The site on this nucleotidyltransferase posed a problem of mixed chemistry. Its largely helical surface placed nonpolar side chains among acidic and basic ones, so a binder had to cover hydrophobic groups without cutting charges off from water or a partner. Variants of a nanobody (VHH) were compared at this site, each candidate being made from the incumbent, the best design up to that point. All structures and binding outcomes described here were computed, and none was measured.

Target sequence: MSLELGSLEKAIEALGRSLRVIEAESDSANSDLIETLRAGVVQNFEVAYEQSWKMMKRWLEANVGSVEVDGVTRRQLFRLCHESRLIDDVDAWMGFHKSRNETSHTYDAETADDVFNMAKVFLPAATDVLSRIAARND

Starting nanobody sequence: EVQLVESGGRLVRTGGSLRLSCAASGSITDDMVYGWFRQAPGKEREVVALIVASSPLSWHADFVKGRFTISRDNAKNTVYLQMNSLKPEDTAVYYCAAKDLDEYKRYWGQGTQVTVSS

Computed backbone of the complex, before any changes:
């Protein structure tokens, strides 16, 4: 059974583009532009993270079984993903989860900066998961 | 409360290598994100590398990619930055930072000076 990966792929691409755009503007004196671009990266991180774990869950449901994934915590989900070799580092993915949750509780500049930095680590990790799922999408 | 102590910064010549260390102590958890930042005179502080867990999951800025490698020794609560092929533009104070993802708190070290001579 194959999964539709287009939405996840597009979310990861959007995150990557937003990171490249802000890097290209790093010398800009326009602080409003920089703040807007950073907010865009944060939003794209949130979308890409949500799409990533939901796609991993759908993969587990299709390949391991719905009973095994029903009602699990996020840590349990990532542990199952690790056992299935979709990810190599459960603690890293729990870090992405906690960073995603931080934006729901706090919207100050320090929080945005921290999440923006996490997005840099997240992008290659999400790209790797997409590649692993795509290679096994049959 | 987390304390970060950087060490290893010194004068090196262009093309040389240097390893920075960041010893973390205090309320250390497994849910930390560590980073190396640098600040050259008259410049804003910029992120160099980040690590959420032990290698291989890390990130490096494009201006150091292929030359610098961040790593972590969980047993020693120490984060490293291996700096190869050093250039004069790498001259800066290098800061270690940590983010506690459970308490959402960020901590900074005092910095260590790296100077690369032509």
């Amino acid at each position: 059974m194959s999964l539709e990966l287009g939405s996840l792929e597009k979310a990861i691409e959007a995150l990557g583009r937003s990171l490249r755009v802000i890097e290209a503007e790093s010398d800009s004196a326009n602080s409003d532009l920089i703040e807007t671009l950073r907010a865009g990266v944060v939003q794209n991180f949130e979308v890409a993270y949500e799409q990533s774990w939901k796609m991993m869950k759908r993969w587990l449901e299709a390949n391991v079984g719905s009973v095994e994934v029903d009602g699990v915590t996020r840590r349990q989900l990532f542990r199952l993903c690790h056992e299935s070799r979709l990810i190599d580092d459960v603690d890293a993915w729990m870090g992405f989860h906690k960073s995603r949750n931080e934006t729901s509780h706090t919207y100050d500049a320090e929080t945005a900066d921290d999440v923006f930095n996490m997005a840099k680590v997240f992008l290659p990790a999400a790209t790797d998961v997409l590649s692993r799922i795509a290679a096994r999408n049959d | 409360e987390v304390q970060l102590v950087e060490s290893g910064g010194r004068l090196v010549r262009t093309g040389g290598s240097l390893r920075l260390s960041c010893a973390a102590s205090g309320s250390i958890t497994d849910d930390m994100v560590y980073g190396w930042f640098r600040q050259a005179p008259g410049k804003e502080r910029e992120v160099v590398a980040l690590i959420v867990a032990s290698s291989p999951l890390s990130w490096h800025a494009d201006f150091v990619k292929g030359r610098f490698t961040i790593s972590r020794d969980n047993a020693k609560n120490t984060v490293y930055l291996q700096m190869n092929s050093l250039k004069p533009e790498d001259t800066a104070v290098y800061y270690c930072a940590a983010k506690d993802l459970d308490e959402y708190k960020r901590y900074w070290g005092q910095g260590t000076q790296v100077t690369v001579s032509s």

Residues were numbered sequentially along each chain, without an antibody numbering scheme, and all mutations were in the binder.

For S54->G + K99->R + Y104->F, the predicted verdict was much worse binding. In the starting binder, S54 of CDR2 had grazed target D89. In CDR3, K99 had formed salt bridges with target E102 and D114, while Y104 had lain against target E102 and hydrogen-bonded to the backbone of target K98. The candidate could not be placed reliably, and the loss could not be divided among its mutations.

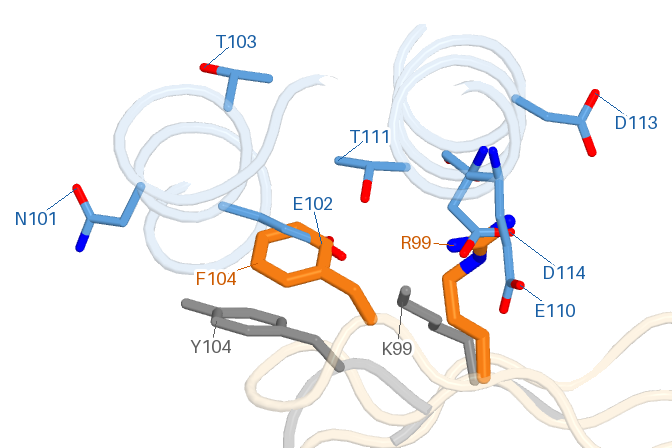
K99->R and Y104->F laid onto the incumbent's pose near target E102, E110 and D114, with old side chains in gray, new ones in orange and target residues in blue. Each close-up shows one of several predicted models, with close polar atoms joined by dashes; a bond that most other predictions lack is treated as absent in the text.

Predicted affinity for the L101->K variant fell sharply. This CDR3 leucine had rested against target G95, K98 and M118, and no dependable complex was obtained with lysine. A positive charge was probably ill suited to a partly nonpolar patch beside the target's own lysine.

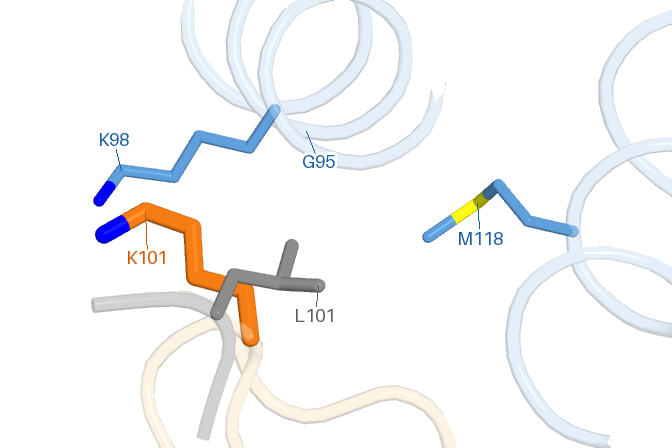
L101->K beside target G95, K98 and M118.

The Y104->N candidate was a large predicted regression from the incumbent, and its placement was uncertain. Asparagine can form hydrogen bonds, but it was probably too short to reach the backbone of target K98 or to cover target E102 as tyrosine had, contacts that appeared to matter in this background.

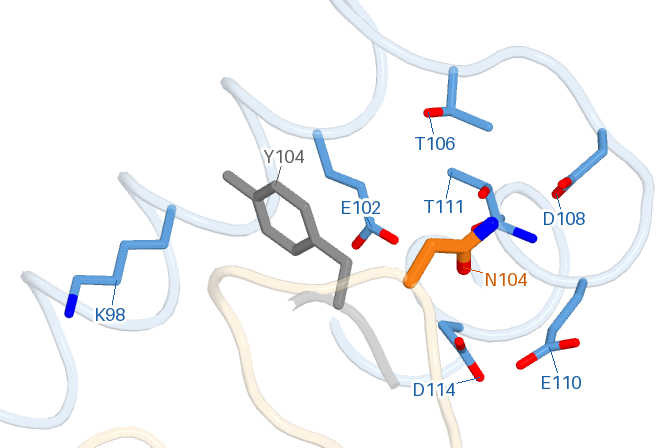
Y104->N laid onto the incumbent's pose, with target K98, E102 and nearby residues.

With the incumbent as the baseline, K99->R alone greatly lowered predicted affinity. No trustworthy binding geometry remained, although the positive charge was conserved. The position between target E102 and D114 may have suited the compact ammonium group of lysine better than the broad, flat guanidinium of arginine.

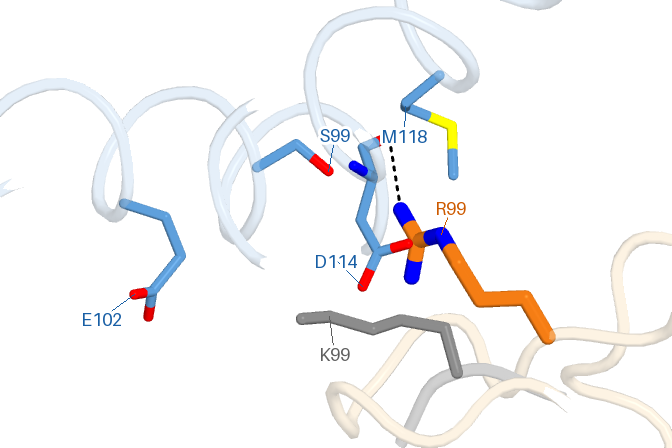
K99->R among target S99, E102, D114 and M118.

The computed verdict on L50->V was much weaker binding. Leucine at this CDR2 position had contacted target N117, K120 and V121, whereas the valine variant had no well-defined orientation on the target. Valine is also nonpolar but is shorter and branches nearer the backbone, which suggested that reach mattered here.

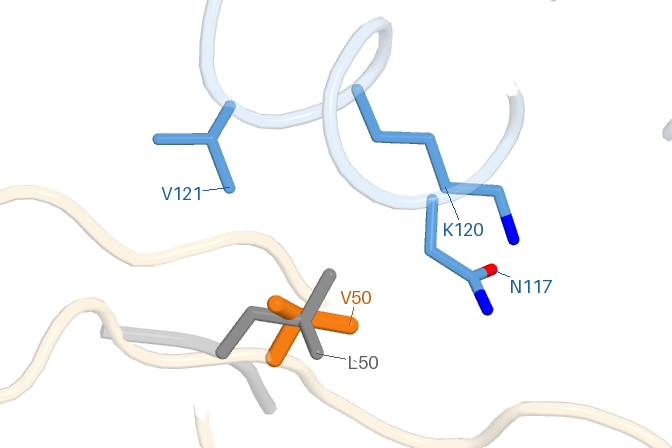
L50->V facing target N117, K120 and V121.

Predicted affinity for the K99->Y variant dropped steeply, and the complex could not be modelled with confidence. Neutral tyrosine could not replace the salt bridges to target E102 and D114. Taken with the arginine result, this suggested a need for both the charge and the shape of lysine.

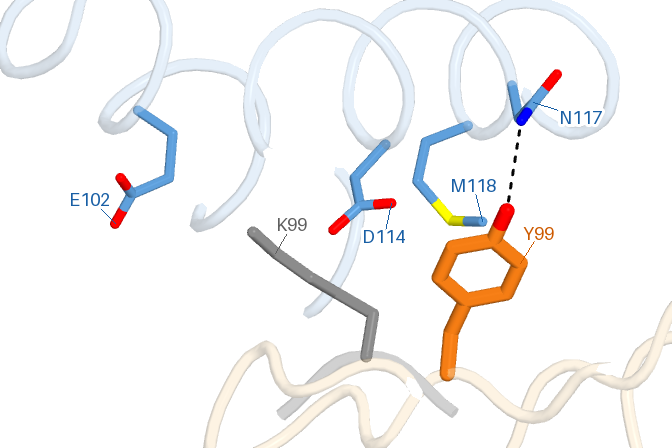
K99->Y with target E102, D114, N117 and M118.

V33->K + L57->I + Y104->I registered as a severe predicted setback. Binder V33, in CDR1, had only brushed target M118, and binder L57, in CDR2, had lain against target A92 and F96. Adding charge near methionine, moving the leucine's branch point or removing the tyrosine hydroxyl could each have been costly, but no reliable structure was available to distinguish them.

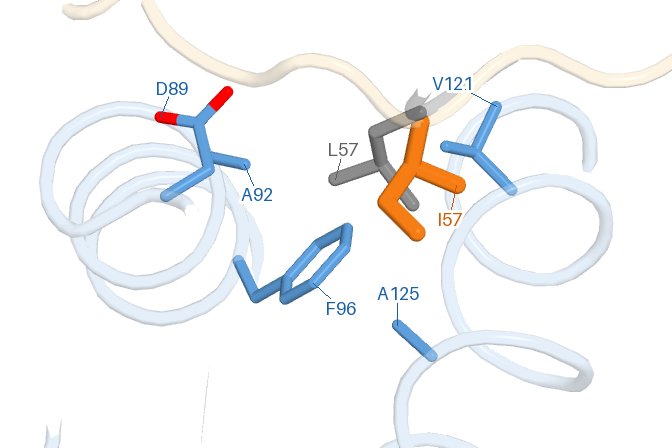
L57->I laid onto the incumbent's pose near target A92, F96 and A125.

Relative to the incumbent, D102->W reduced predicted affinity by a wide margin. The CDR3 aspartate had formed a salt bridge with target K98. Tryptophan removed that charge and added a bulky ring, either of which might explain why the candidate found no convincing placement.

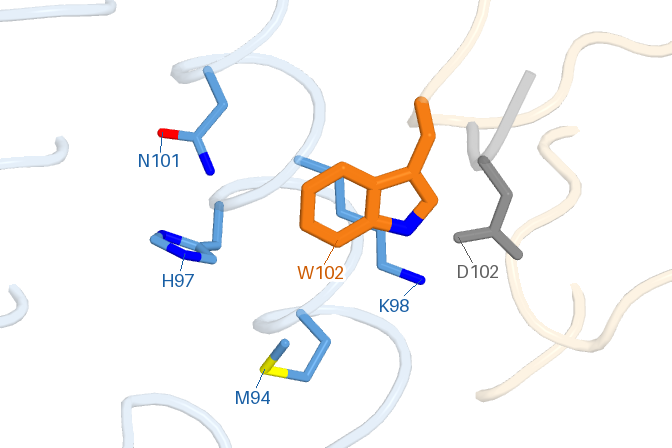
D102->W laid onto the incumbent's pose near target M94, H97, K98 and N101.

For D31->S, the predicted verdict was improved binding, and this candidate replaced the starting design as the incumbent. The CDR1 aspartate had packed against target K98 and formed a salt bridge with it; serine made a hydrogen bond to the same lysine. Binder D30 also came close to the like-charged target D91. These changes did not readily explain the gain.

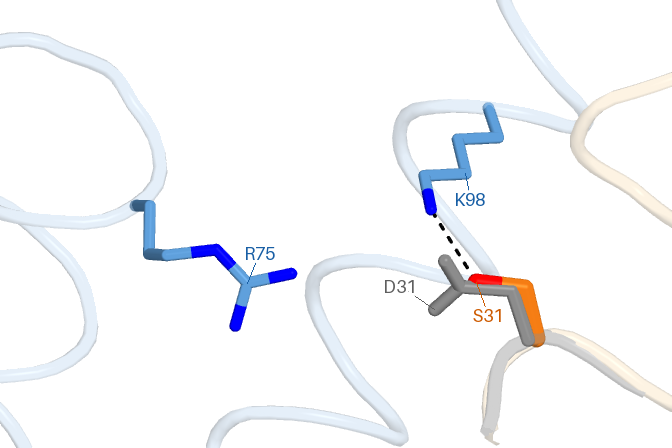
D31->S with target R75 and K98.

Predicted affinity for the V33->F variant went up, and the mutation was carried forward alongside D31->S. Where valine had scarcely reached target M118, phenylalanine packed against target N117, M118 and V121. The larger ring plausibly filled space left open over this largely nonpolar stretch of helix. Elsewhere, binder L50 recovered a contact with target K120 seen in the starting design, while binder L57 lost its contact with target F96.

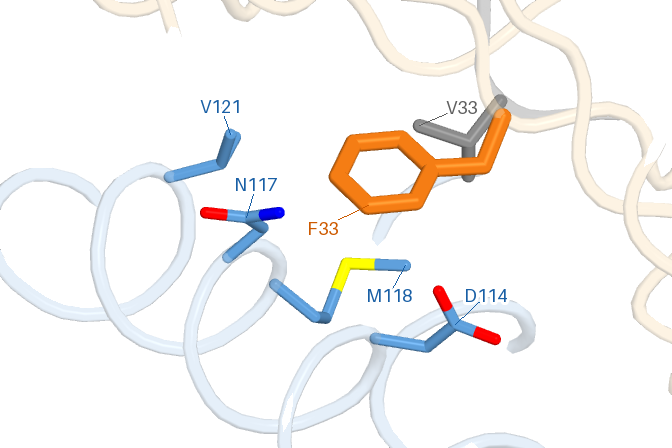
V33->F against target D114, N117, M118 and V121.

The V52->I + S58->K + Y104->R candidate showed little predicted change from the incumbent and was not retained. In CDR2, I52 kept the valine's contacts with target A92, M118 and V121 and added F96, while K58 skimmed target V121 as serine had. Binder R104 lost the hydrogen bond to the target K98 backbone but stayed against target E102 and hydrogen-bonded to target H105. Binder L57 regained target F96, and binder R106 added a salt bridge to target E110. Gains and losses may have offset one another.

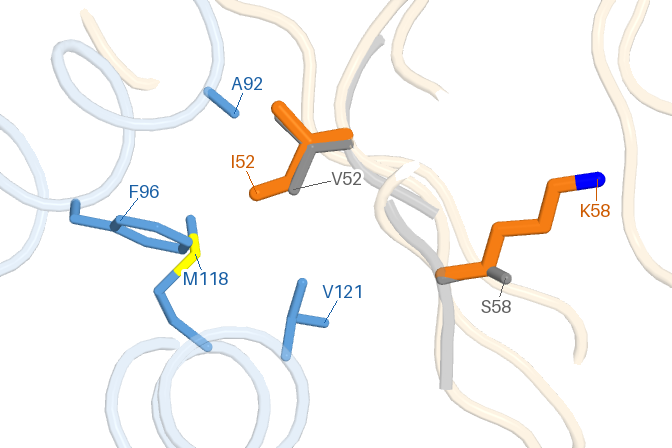
V52->I and S58->K with target A92, F96, M118 and V121.

Against the same baseline, S31->Y + F33->T + S55->Y strongly lowered predicted affinity and left the binding mode unresolved. Threonine removed the ring that had covered target N117, M118 and V121, while bulky tyrosines replaced serines beside target K98 and D89. Lost packing and crowding were both plausible causes, but neither was isolated.

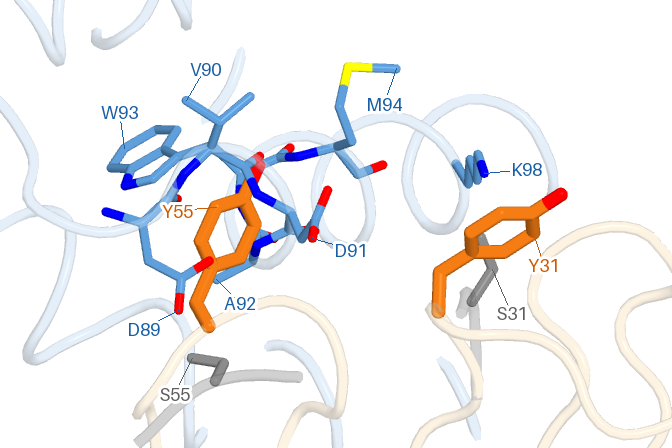
S55->Y and S31->Y laid onto the incumbent's pose near target D89, D91 and K98.

The computed verdict on L50->N was worse binding. Leucine had packed against target N117, K120 and V121, whereas asparagine made only glancing contact with N117 and V121. A new salt bridge between binder R106 and target E110 evidently did not compensate. As with valine, the result pointed to a need for a nonpolar side chain of sufficient length.

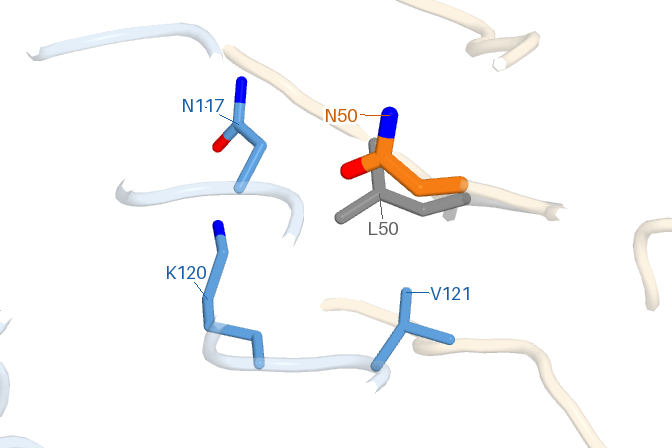
L50->N facing target N117, K120 and V121.

Predicted affinity for the S31->L + L101->F + R106->N variant fell markedly, and no credible complex emerged. In the incumbent, R106 of CDR3 had formed salt bridges with target D113 and D114 and a hydrogen bond to the target E110 backbone. The candidate gave up that charge, removed the serine hydroxyl bonded to target K98, and enlarged the side chain lying over target G95. Any of these could have contributed.

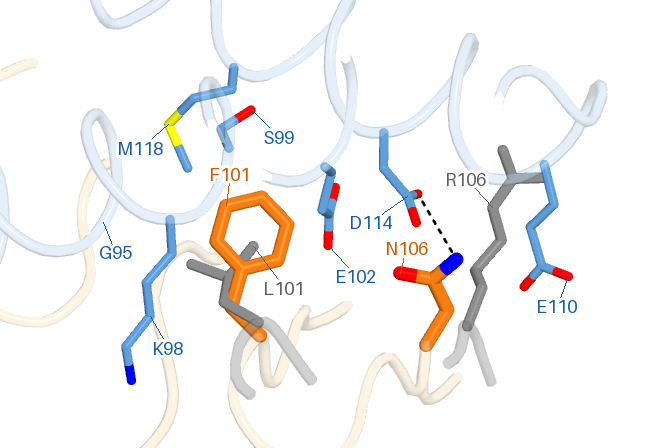
L101->F and R106->N with target G95, K98, E110, D114 and M118.

S31->D + S55->G + S58->T was a predicted improvement on the incumbent, and all three mutations were kept. The restored binder D31 formed a salt bridge with target K98 and packed against it and target D91. Binder G55 and T58, like the serines before them, only grazed target D89 and V121, respectively. Binder L57 exchanged target A92 for F96, while binder V52 and L101 lost packing with target V121 and M118, respectively. Because serine had earlier outperformed aspartate at position 31, the gain could not simply be credited to the salt bridge; the CDR2 mutations or the presence of binder F33 may have shifted the balance.

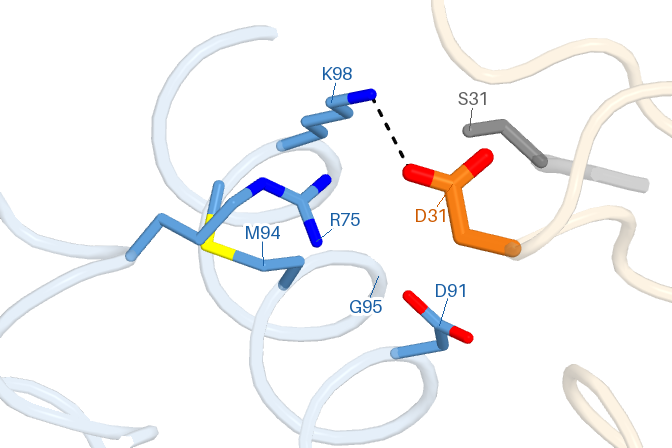
S31->D among target R75, D91, M94, G95 and K98.

With this incumbent as the baseline, V52->F + L57->T + Y104->G kept predicted affinity about level and was not adopted. Binder F52 added target F96 and V121 to the valine's contacts with A92 and M118. Binder T57 left target F96 and A125, lay against A92 and hydrogen-bonded to D89. Binder G104 lost the tyrosine's hydrogen bond and hardly reached target E102. Among other shifts, binder S54 gained a hydrogen bond to target D91, and binder D30 no longer sat close to that like charge. A more extensive CDR2 interface may have compensated for the missing tyrosine.

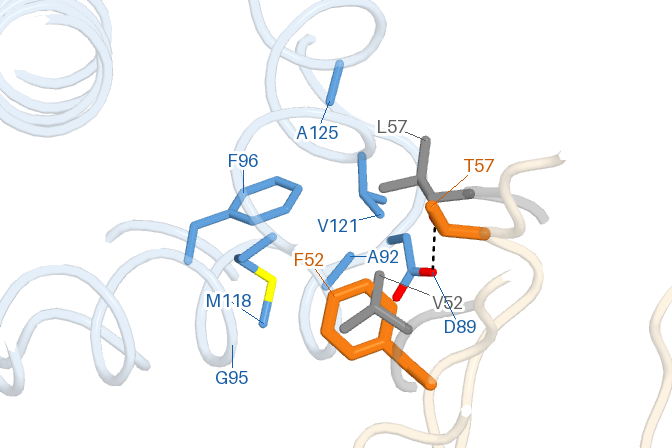
V52->F and L57->T with target D89, A92, F96, M118 and V121.

The best design overall was the candidate produced by S31->D + S55->G + S58->T. With position 31 back to aspartate, it differed from the start by V33->F + S55->G + S58->T. Its interface was modelled with confidence, and its predicted binding was far better than that of the starting nanobody.

Final nanobody sequence: EVQLVESGGRLVRTGGSLRLSCAASGSITDDMFYGWFRQAPGKEREVVALIVASGPLTWHADFVKGRFTISRDNAKNTVYLQMNSLKPEDTAVYYCAAKDLDEYKRYWGQGTQVTVSS

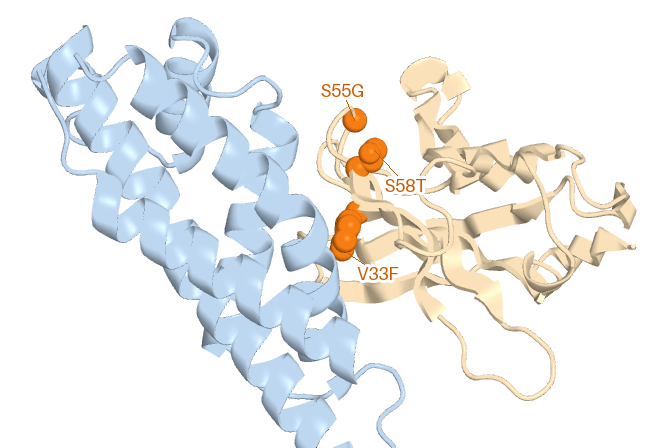
The whole final complex, with the target in pale blue, the binder in pale orange and side chains that differ from the start as orange spheres.

Taken together, the predictions favored a binder that covered the target's nonpolar surface and paired with the charges around it. Over target N117, M118, K120 and V121, they favored an aromatic ring at binder position 33 and the reach of leucine at 50, accompanied by W59, which was never varied. The acidic target residues E102, D113 and D114 were met by lysine at binder position 99 and arginine at 106, although the latter was never tested alone. Around target K98, the preferred binder residues were a nonpolar L101 and an acidic D102. Tyrosine was the safest choice at binder position 104, since its replacement was tolerated only with F33 present and alongside CDR2 mutations. Binder position 31 accepted aspartate or serine, and G55 and T58 were supported only in combination.

The predictions disfavored shorter side chains at binder position 50, charge at 101, a bulky neutral ring at 102, and either arginine or tyrosine at 99. Even conservative exchanges were costly at 50 and 99, so side-chain length and shape appeared to matter as well as chemical class.